# Reading the interface between a nanobody and an AraC/XylS-type domain

The target was an HTH araC/xylS-type domain-containing protein from Marinobacter sp. C1S70: MPLKGSPAPKSEANLEFLVARTRCHRKPGNLEADETAMQVRELIMSQPGRPCNTENIARRLDISPRTLRQHLASAGTSFRELRNEIRESFATLYLKDTNVPLESISEKLGFSDQAGFTKAYRSWTGTTPGDVRRQARSKK

The starting binder was a 115-residue nanobody (VHH): QVQLQESGGGLVQAGGSLRLSCAVSGITLSNAVLYWYRQAPGKQRELVAIIFFDDDTFYADSAKGRFTISRDNTKNTVYLQMDNLKPEDTAVYYCNAYYPIPHYWGQGTQVTVSS

Predicted structure:
Amino acid sequence: MPLKGSPAPKSEANLEFLVARTRCHRKPGNLEADETAMQVRELIMSQPGRPCNTENIARRLDISPRTLRQHLASAGTSFRELRNEIRESFATLYLKDTNVPLESISEKLGFSDQAGFTKAYRSWTGTTPGDVRRQARSKK
Amino acid sequence: QVQLQESGGGLVQAGGSLRLSCAVSGITLSNAVLYWYRQAPGKQRELVAIIFFDDDTFYADSAKGRFTISRDNTKNTVYLQMDNLKPEDTAVYYCNAYYPIPHYWGQGTQVTVSS
Repeated sequence: MPLKGSPAPKSEANLEFLVARTRCHRKPGNLEADETAMQVRELIMSQPGRPCNTENIARRLDISPRTLRQHLASAGTSFRELRNEIRESFATLYLKDTNVPLESISEKLGFSDQAGFTKAYRSWTGTTPGDVRRQARSKK
Repeated sequence: QVQLQESGGGLVQAGGSLRLSCAVSGITLSNAVLYWYRQAPGKQRELVAIIFFDDDTFYADSAKGRFTISRDNTKNTVYLQMDNLKPEDTAVYYCNAYYPIPHYWGQGTQVTVSS
């Protein structure tokens, strides 16, 4: 048994953020919609670099694209918002925890080029991938 | 509910090998990003290796070429094969899983490499 284990250094902040988002959108009659959003997140996460659209996801869930959009809207989100959330999360992991080149991260997350990735990342986070990586390394 | 349990540590001579295992329960590994970290006495915890949901891998410079991270999703287990061990590799080794909710940590397993 280890003498010193630390709590997960990043997990509390991430958990609180996720819990707060869930609590803000919880509605008594929307359990099916919330389950659909969870299923969509899992499908996106299993293939983050594969082209995903509502038609593909809807087929995998055996529902119509219209029903999928309605369920996500009822859960307070959209396919685009869920995909961007997941792309941002994995981009940040690659940037902070690895030396994978930006072009490779872009490809792994399904962007056509690095410029598109950089623009999207800036719109999501307010900063650039290069600055995030530089900041993560300077904390050492 | 979620538990990570490391095993396979111990005492080994320099140049030797060990295989660490991390048994995971409460989540399905196929969508997780899995990490090995280590912490030597008096030092900060440092990253050793990552395996992503698509089996892409990343290694810290100190581990590259000597350590191999892998997983068996049917056994819900992640592994760290450590070859050509050095005294500098002496540390408590921890596994960690990210399943876009919080990171989950194991309790650690001691690896001691004697000269």

Residues are numbered sequentially along each chain, without an antibody numbering scheme. Every structure and binding outcome here was computed, and none was measured.

The site was largely helical. Target Phe90, Leu93 and Tyr94 formed a hydrophobic patch, with Asp97, Thr98 and Lys108 nearby, while Glu42, Met45 and Ser46 lay on another helix. The nanobody reached this surface with all three CDR loops. Each mutant was built from, and compared with, the best design so far, called the reference. Substitutions always refer to the binder.

## 1. Phe58Ala

The predicted verdict on Phe58Ala was detrimental. In CDR2, Phe58 had rested against target Thr98 and Asn99, and the alanine mutant could not be placed reliably on the target. A methyl group was probably too small to cover that loop. The starting design remained the reference.

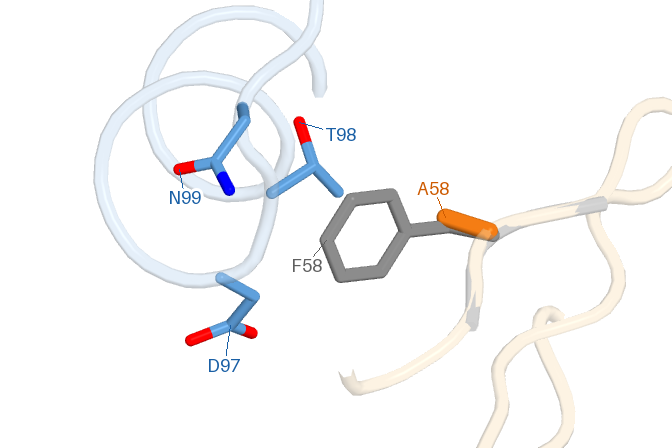
Phe58Ala laid onto the reference pose near target Asp97, Thr98 and Asn99, with the old side chain gray, the new one orange and target residues blue. Dashes in these pictures mark polar contacts in a single prediction; the text follows the consensus of the predictions, so the two can differ.

## 2. Tyr35Lys + Tyr98Asp

With Tyr35Lys + Tyr98Asp, modelled engagement of the target fell below that of the reference. Tyr35 in CDR1 had hydrogen-bonded to target Asp97, and Tyr98 in CDR3 had lain against target Phe90 and Leu93. The mutant had no dependable pose. Lysine could in principle pair with Asp97, whereas aspartate is costly to bury against hydrophobic residues, but their effects could not be separated. Neither was kept.

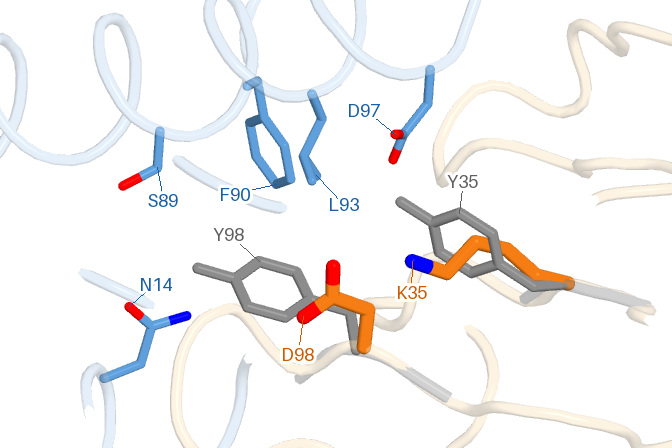
Tyr35Lys + Tyr98Asp laid onto the reference pose near target Phe90, Leu93 and Asp97.

## 3. Ile101Met

According to the model, Ile101Met left binding about the same. Ile101 in CDR3 had only grazed target Leu15, and in a shifted pose the methionine grazed target Ser89 instead. Exchanging one loosely engaged hydrophobic side chain for another seemed to matter little, and isoleucine stayed.

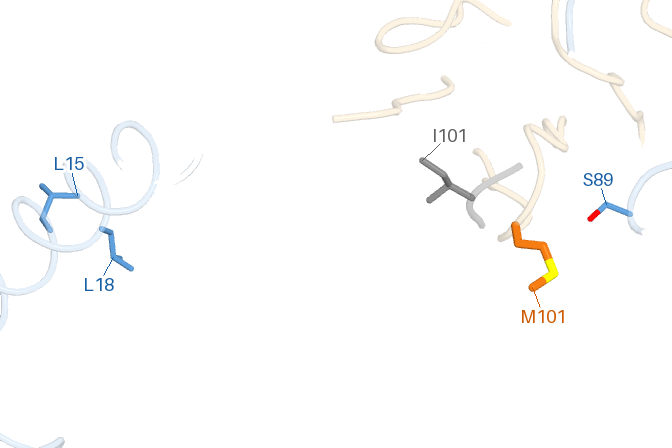
Ile101Met with target Leu15, Leu18 and Ser89.

## 4. Phe53Tyr

Phe53Tyr was predicted to be detrimental. Phe53 in CDR2 had contacted target Pro48 and Phe90, and with tyrosine the placement of the binder became uncertain. The added hydroxyl may have lacked room or a polar partner among these nonpolar neighbours. The reference stood.

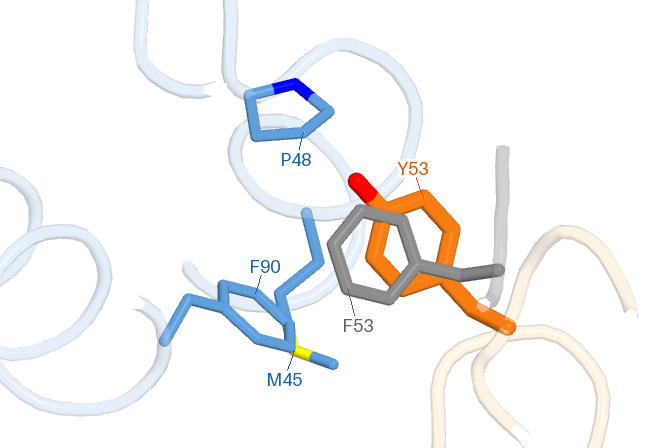
Phe53Tyr with target Met45, Pro48 and Phe90.

## 5. Val33Lys

Val33Lys reduced computed engagement relative to the reference. Val33 in CDR1 had sat against the ring of target Phe90, and the lysine mutant yielded no convincing complex. A long, charged side chain was probably a poor substitute for a compact nonpolar one on this patch, so valine was retained.

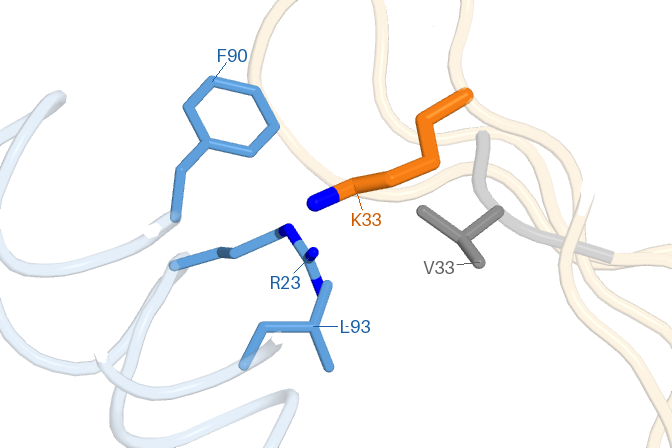
Val33Lys with target Arg23, Phe90 and Leu93.

## 6. Phe52Tyr

In the model, Phe52Tyr decreased binding. Phe52 in CDR2 had nestled against target Tyr94 and Thr98, but the mutant found no reliable pose. Because the two side chains differ only by a hydroxyl, the result suggested a close fit around the tip of the ring. The substitution was dropped.

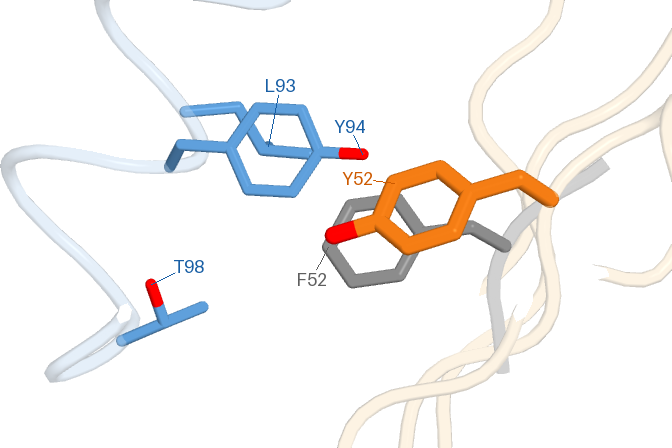
Phe52Tyr with target Leu93, Tyr94 and Thr98.

## 7. Tyr98Phe + Pro102Arg

The computed verdict on the CDR3 pair Tyr98Phe + Pro102Arg was beneficial. Phe98 kept the tyrosine's contacts with target Phe90 and Leu93 and added Ser89. Pro102 had made no consistent contact, whereas Arg102 lay against target Glu12 and formed a salt bridge with Glu16.

As the pose shifted, binder Val33 reached target Leu93, binder Phe58 traded target Asn99 for Val100, and framework Trp105 lost target Ala8. Better packing, the new charge pair or both could have accounted for the gain. The double mutant became the reference.

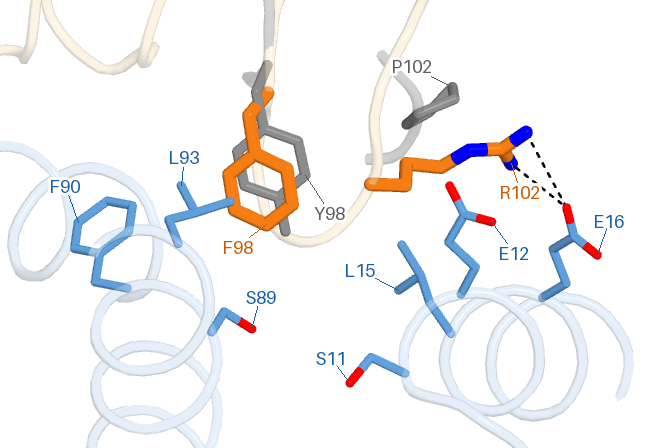
Tyr98Phe + Pro102Arg with target Glu12, Glu16, Ser89, Phe90 and Leu93.

## 8. Phe98Trp

Predicted engagement was lower with Phe98Trp than with the reference. Phe98 had fitted against target Ser89, Phe90 and Leu93, and the tryptophan mutant could not be positioned with confidence. A space that held a single ring was probably too tight for the fused rings of an indole. Phenylalanine stayed.

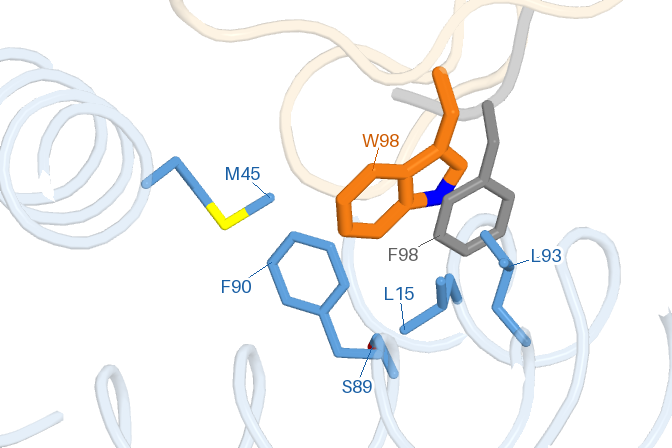
Phe98Trp with target Ser89, Phe90 and Leu93.

## 9. Phe52Trp

According to the model, Phe52Trp decreased binding sharply. Phenylalanine had again been resting on target Tyr94 and Thr98, and its replacement left no trustworthy pose. Taken with the tyrosine mutant, this suggested that position 52 had little room for anything larger. The reference was unchanged.

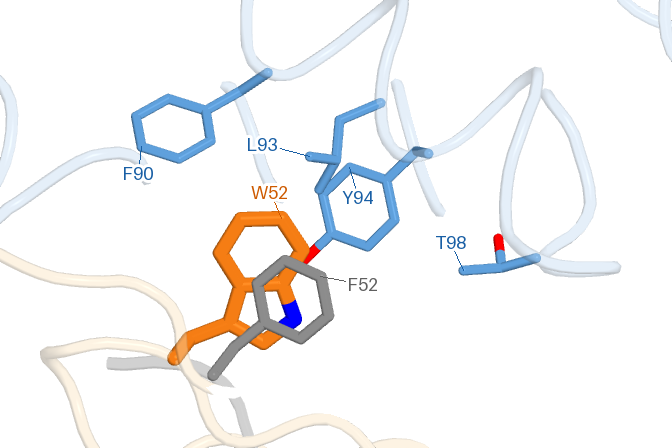
Phe52Trp with target Phe90, Leu93, Tyr94 and Thr98.

## 10. Phe53Tyr + His103Leu

Phe53Tyr + His103Leu was predicted to be strongly detrimental. In the reference, Phe53 contacted target Pro48 and Phe90, and the backbone of His103 in CDR3 hydrogen-bonded to target Glu12. The mutant's pose was unresolved. Tyr53 had already fared poorly alone, and leucine can make the same backbone bonds as histidine, so the part played by Leu103 was unclear. Both were discarded.

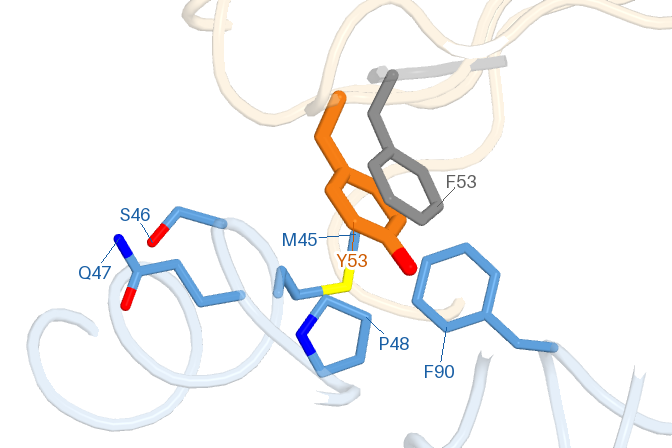
The Phe53Tyr substitution of this pair, with target Met45, Ser46, Pro48 and Phe90.

## 11. Phe58His

Phe58His improved modelled engagement over the reference. Phe58 had touched target Thr98 and Val100, while the histidine, in a shifted pose, touched only Thr98. The contacts therefore did not explain the gain. One reading, consistent with the alanine mutant, was that this loop suited a flat ring, preferably a smaller and more polar one. His58 was carried forward.

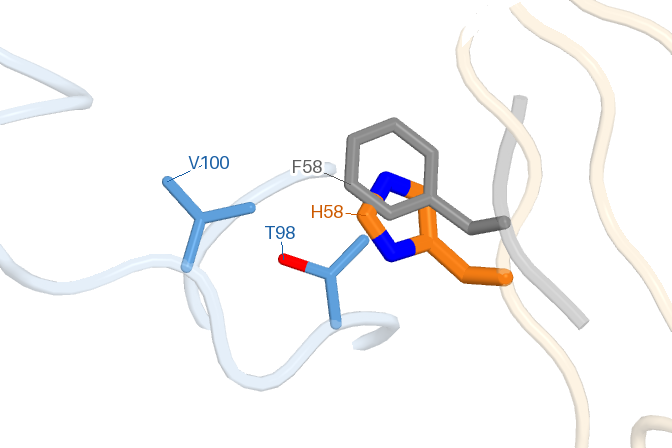
Phe58His with target Thr98 and Val100.

## 12. Ile101Tyr

In the model, Ile101Tyr left binding essentially unaffected. Ile101 by now rested on target Glu85, and tyrosine both contacted and hydrogen-bonded to target Arg41 and Glu85. The pose moved, however, and binder Tyr99 lost its packing on target Glu42, while binder Pro100 lost target Met38 and Arg41. Gains at one residue seemed to be offset by losses at its neighbours, and isoleucine was retained.

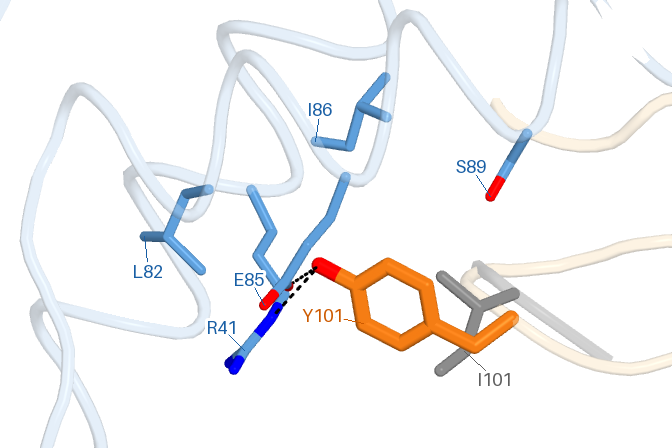
Ile101Tyr with target Arg41, Glu85 and Ile86, the reference binder laid onto the mutant's pose.

## 13. Asn31Val

The predicted verdict on Asn31Val was beneficial. Asn31 in CDR1 had contacted only target Ser46, whereas valine also reached Met45. The pose adjusted, and binder Thr28 gained a hydrogen bond to target Glu42. A small hydrophobic side chain probably suited the methionine better than an amide did, and may have helped seat CDR1 on this helix. The mutant became the reference.

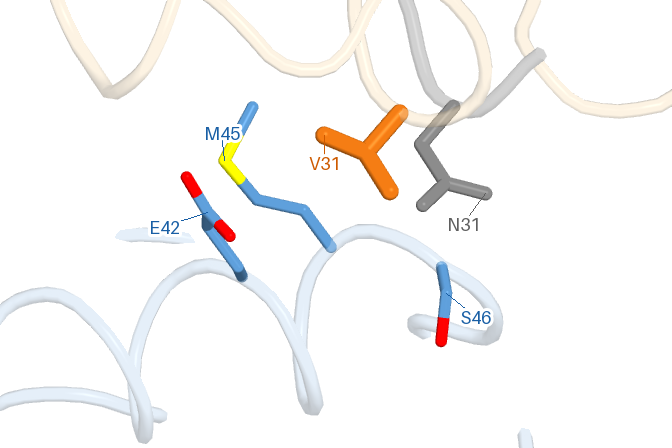
Asn31Val with target Glu42, Met45 and Ser46.

## 14. Phe98Tyr

With Phe98Tyr, computed engagement was comparable to that of the reference. The restored tyrosine kept the contacts with target Ser89, Phe90 and Leu93 and added a hydrogen bond to Ser89. That bond may only have repaid the cost of taking the hydroxyl out of water. The tie also hinted that Arg102 had contributed to the gain in mutant 7, although the background had since changed. Phe98 stayed.

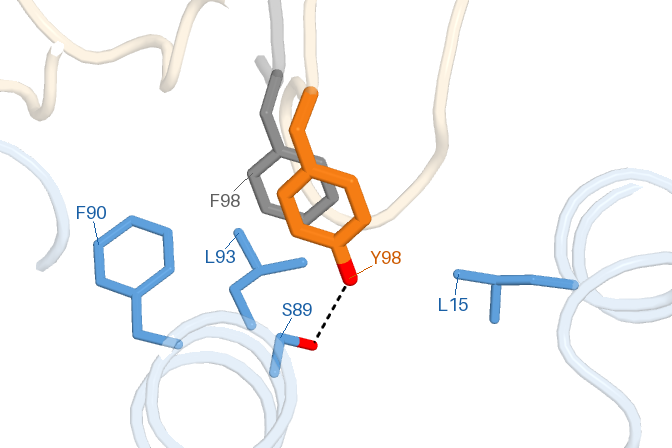
Phe98Tyr with target Ser89, Phe90 and Leu93.

## 15. Ile50Phe

According to the model, Ile50Phe greatly decreased binding. Ile50 in CDR2 had lain against target Asp97, and phenylalanine reached Thr98 as well. But the pose shifted, binder Tyr35 lost both its hydrogen bond and its packing with Asp97, and binder Thr28 lost its bond to target Glu42. The larger ring appeared to have levered the binder away from these polar anchors, and it was not kept.

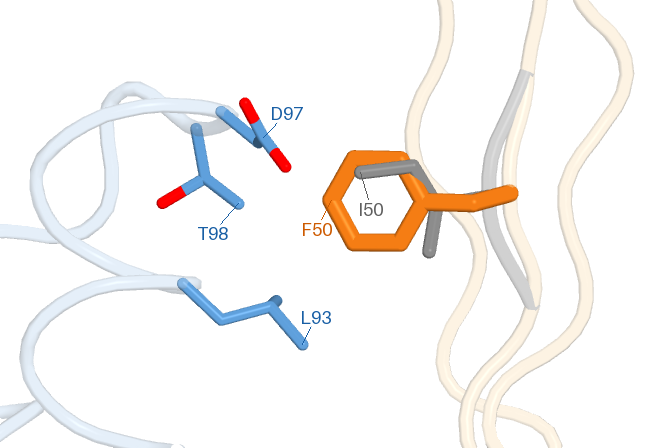
Ile50Phe with target Leu93, Asp97 and Thr98, the reference binder laid onto the mutant's pose.

## 16. Tyr99Asn

Tyr99Asn was predicted to be highly detrimental. Tyr99 in CDR3 had hydrogen-bonded to target Glu42 and lain against Glu42 and Met45, whereas asparagine only brushed Met45. In the altered pose, binder Thr28, Phe98 and Pro100 also lost their respective contacts with target Glu42, Phe90 and Met38. Asparagine can donate a hydrogen bond, but it probably lacked the reach and the broad face needed here. Tyrosine remained.

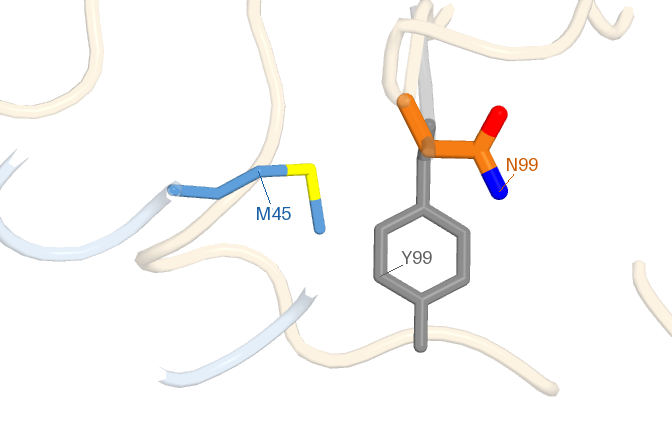
Tyr99Asn with target Met45, the reference binder laid onto the mutant's pose.

## 17. Phe52Tyr

On the current reference, Phe52Tyr reduced modelled engagement steeply. Phe52 had still been seated on target Tyr94 and Thr98, and tyrosine once more left the complex without a dependable pose. The changes made elsewhere had apparently opened no room for the hydroxyl. Phenylalanine was retained.

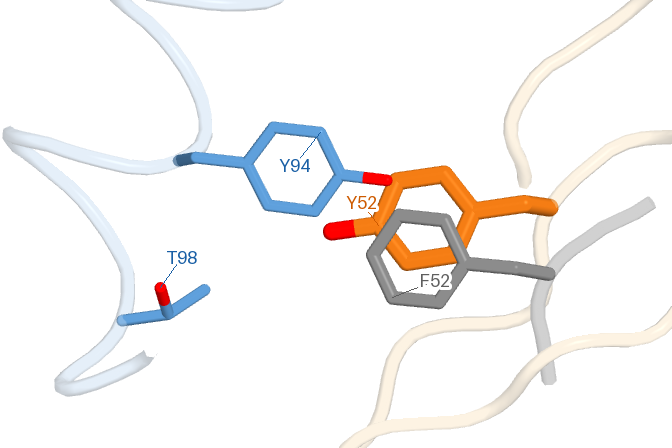
Phe52Tyr with target Tyr94 and Thr98.

## 18. Phe53Pro

In the model, Phe53Pro increased binding by a large margin. Proline gave up the contact with target Pro48 but kept Phe90. Binder Phe52 now reached Phe90 too, and binder Val31 gained target Glu42, although binder Phe98 lost Phe90. The compact ring may have let its neighbours settle closer, or stiffened CDR2 in a useful shape. A preference for less bulk would also fit the poor showing of tyrosine here. This mutant became the reference.

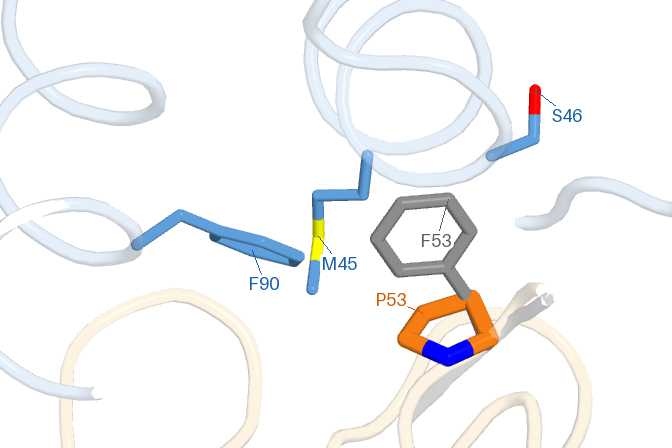
Phe53Pro with target Met45, Ser46 and Phe90, the reference binder laid onto the mutant's pose.

## What the target asked of a binder

The best design overall carried Asn31Val + Phe53Pro + Phe58His + Tyr98Phe + Pro102Arg: QVQLQESGGGLVQAGGSLRLSCAVSGITLSVAVLYWYRQAPGKQRELVAIIFPDDDTHYADSAKGRFTISRDNTKNTVYLQMDNLKPEDTAVYYCNAFYPIRHYWGQGTQVTVSS

Its interface was modelled with confidence, and it was predicted to bind far better than the starting design.

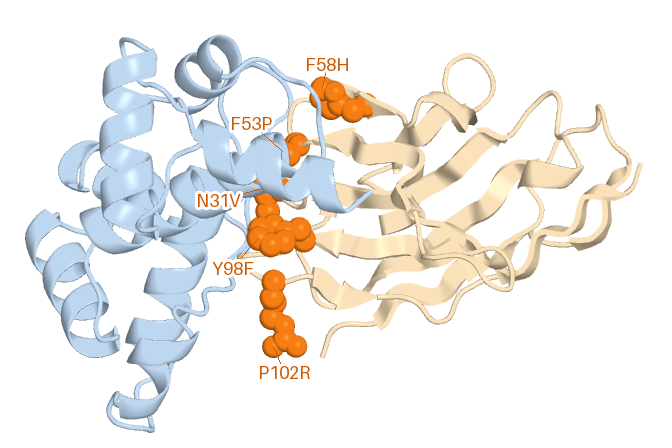
The whole final complex, with the target pale blue, the binder pale orange and the side chains that differ from the start as orange spheres.

The predictions favored closely fitted, mostly nonpolar side chains over target Phe90, Leu93 and Tyr94. On the binder, that meant valine at 33, phenylalanine at 52, proline at 53 and a single aromatic ring at 98, where phenylalanine and tyrosine performed alike.

Beside this patch, binder Tyr35 hydrogen-bonded to target Asp97, flanked by Leu47 and Ile50. Binder His58 covered target Thr98, and binder Asp56 formed a salt bridge with target Lys108, a pairing that no mutant tested. On the other helix, the predictions favored a small hydrophobic residue at 31 against target Met45, and a long aromatic hydrogen-bond donor at 99 that joined Thr28 in binding target Glu42. Binder Pro100 lay against target Met38, Arg41 and Met45.

Position 101 tolerated both methionine and tyrosine. Arg102 was never tested alone and was not among the final contacts, so its value remained uncertain.

The predictions argued against extra bulk at 50, 52 and 53, tryptophan at 98, charge against the hydrophobic patch, and cutting back to alanine at 58 or asparagine at 99. A new contact was no guarantee of a gain, and the designs they favored kept the polar anchors on target Glu42 and Asp97 intact.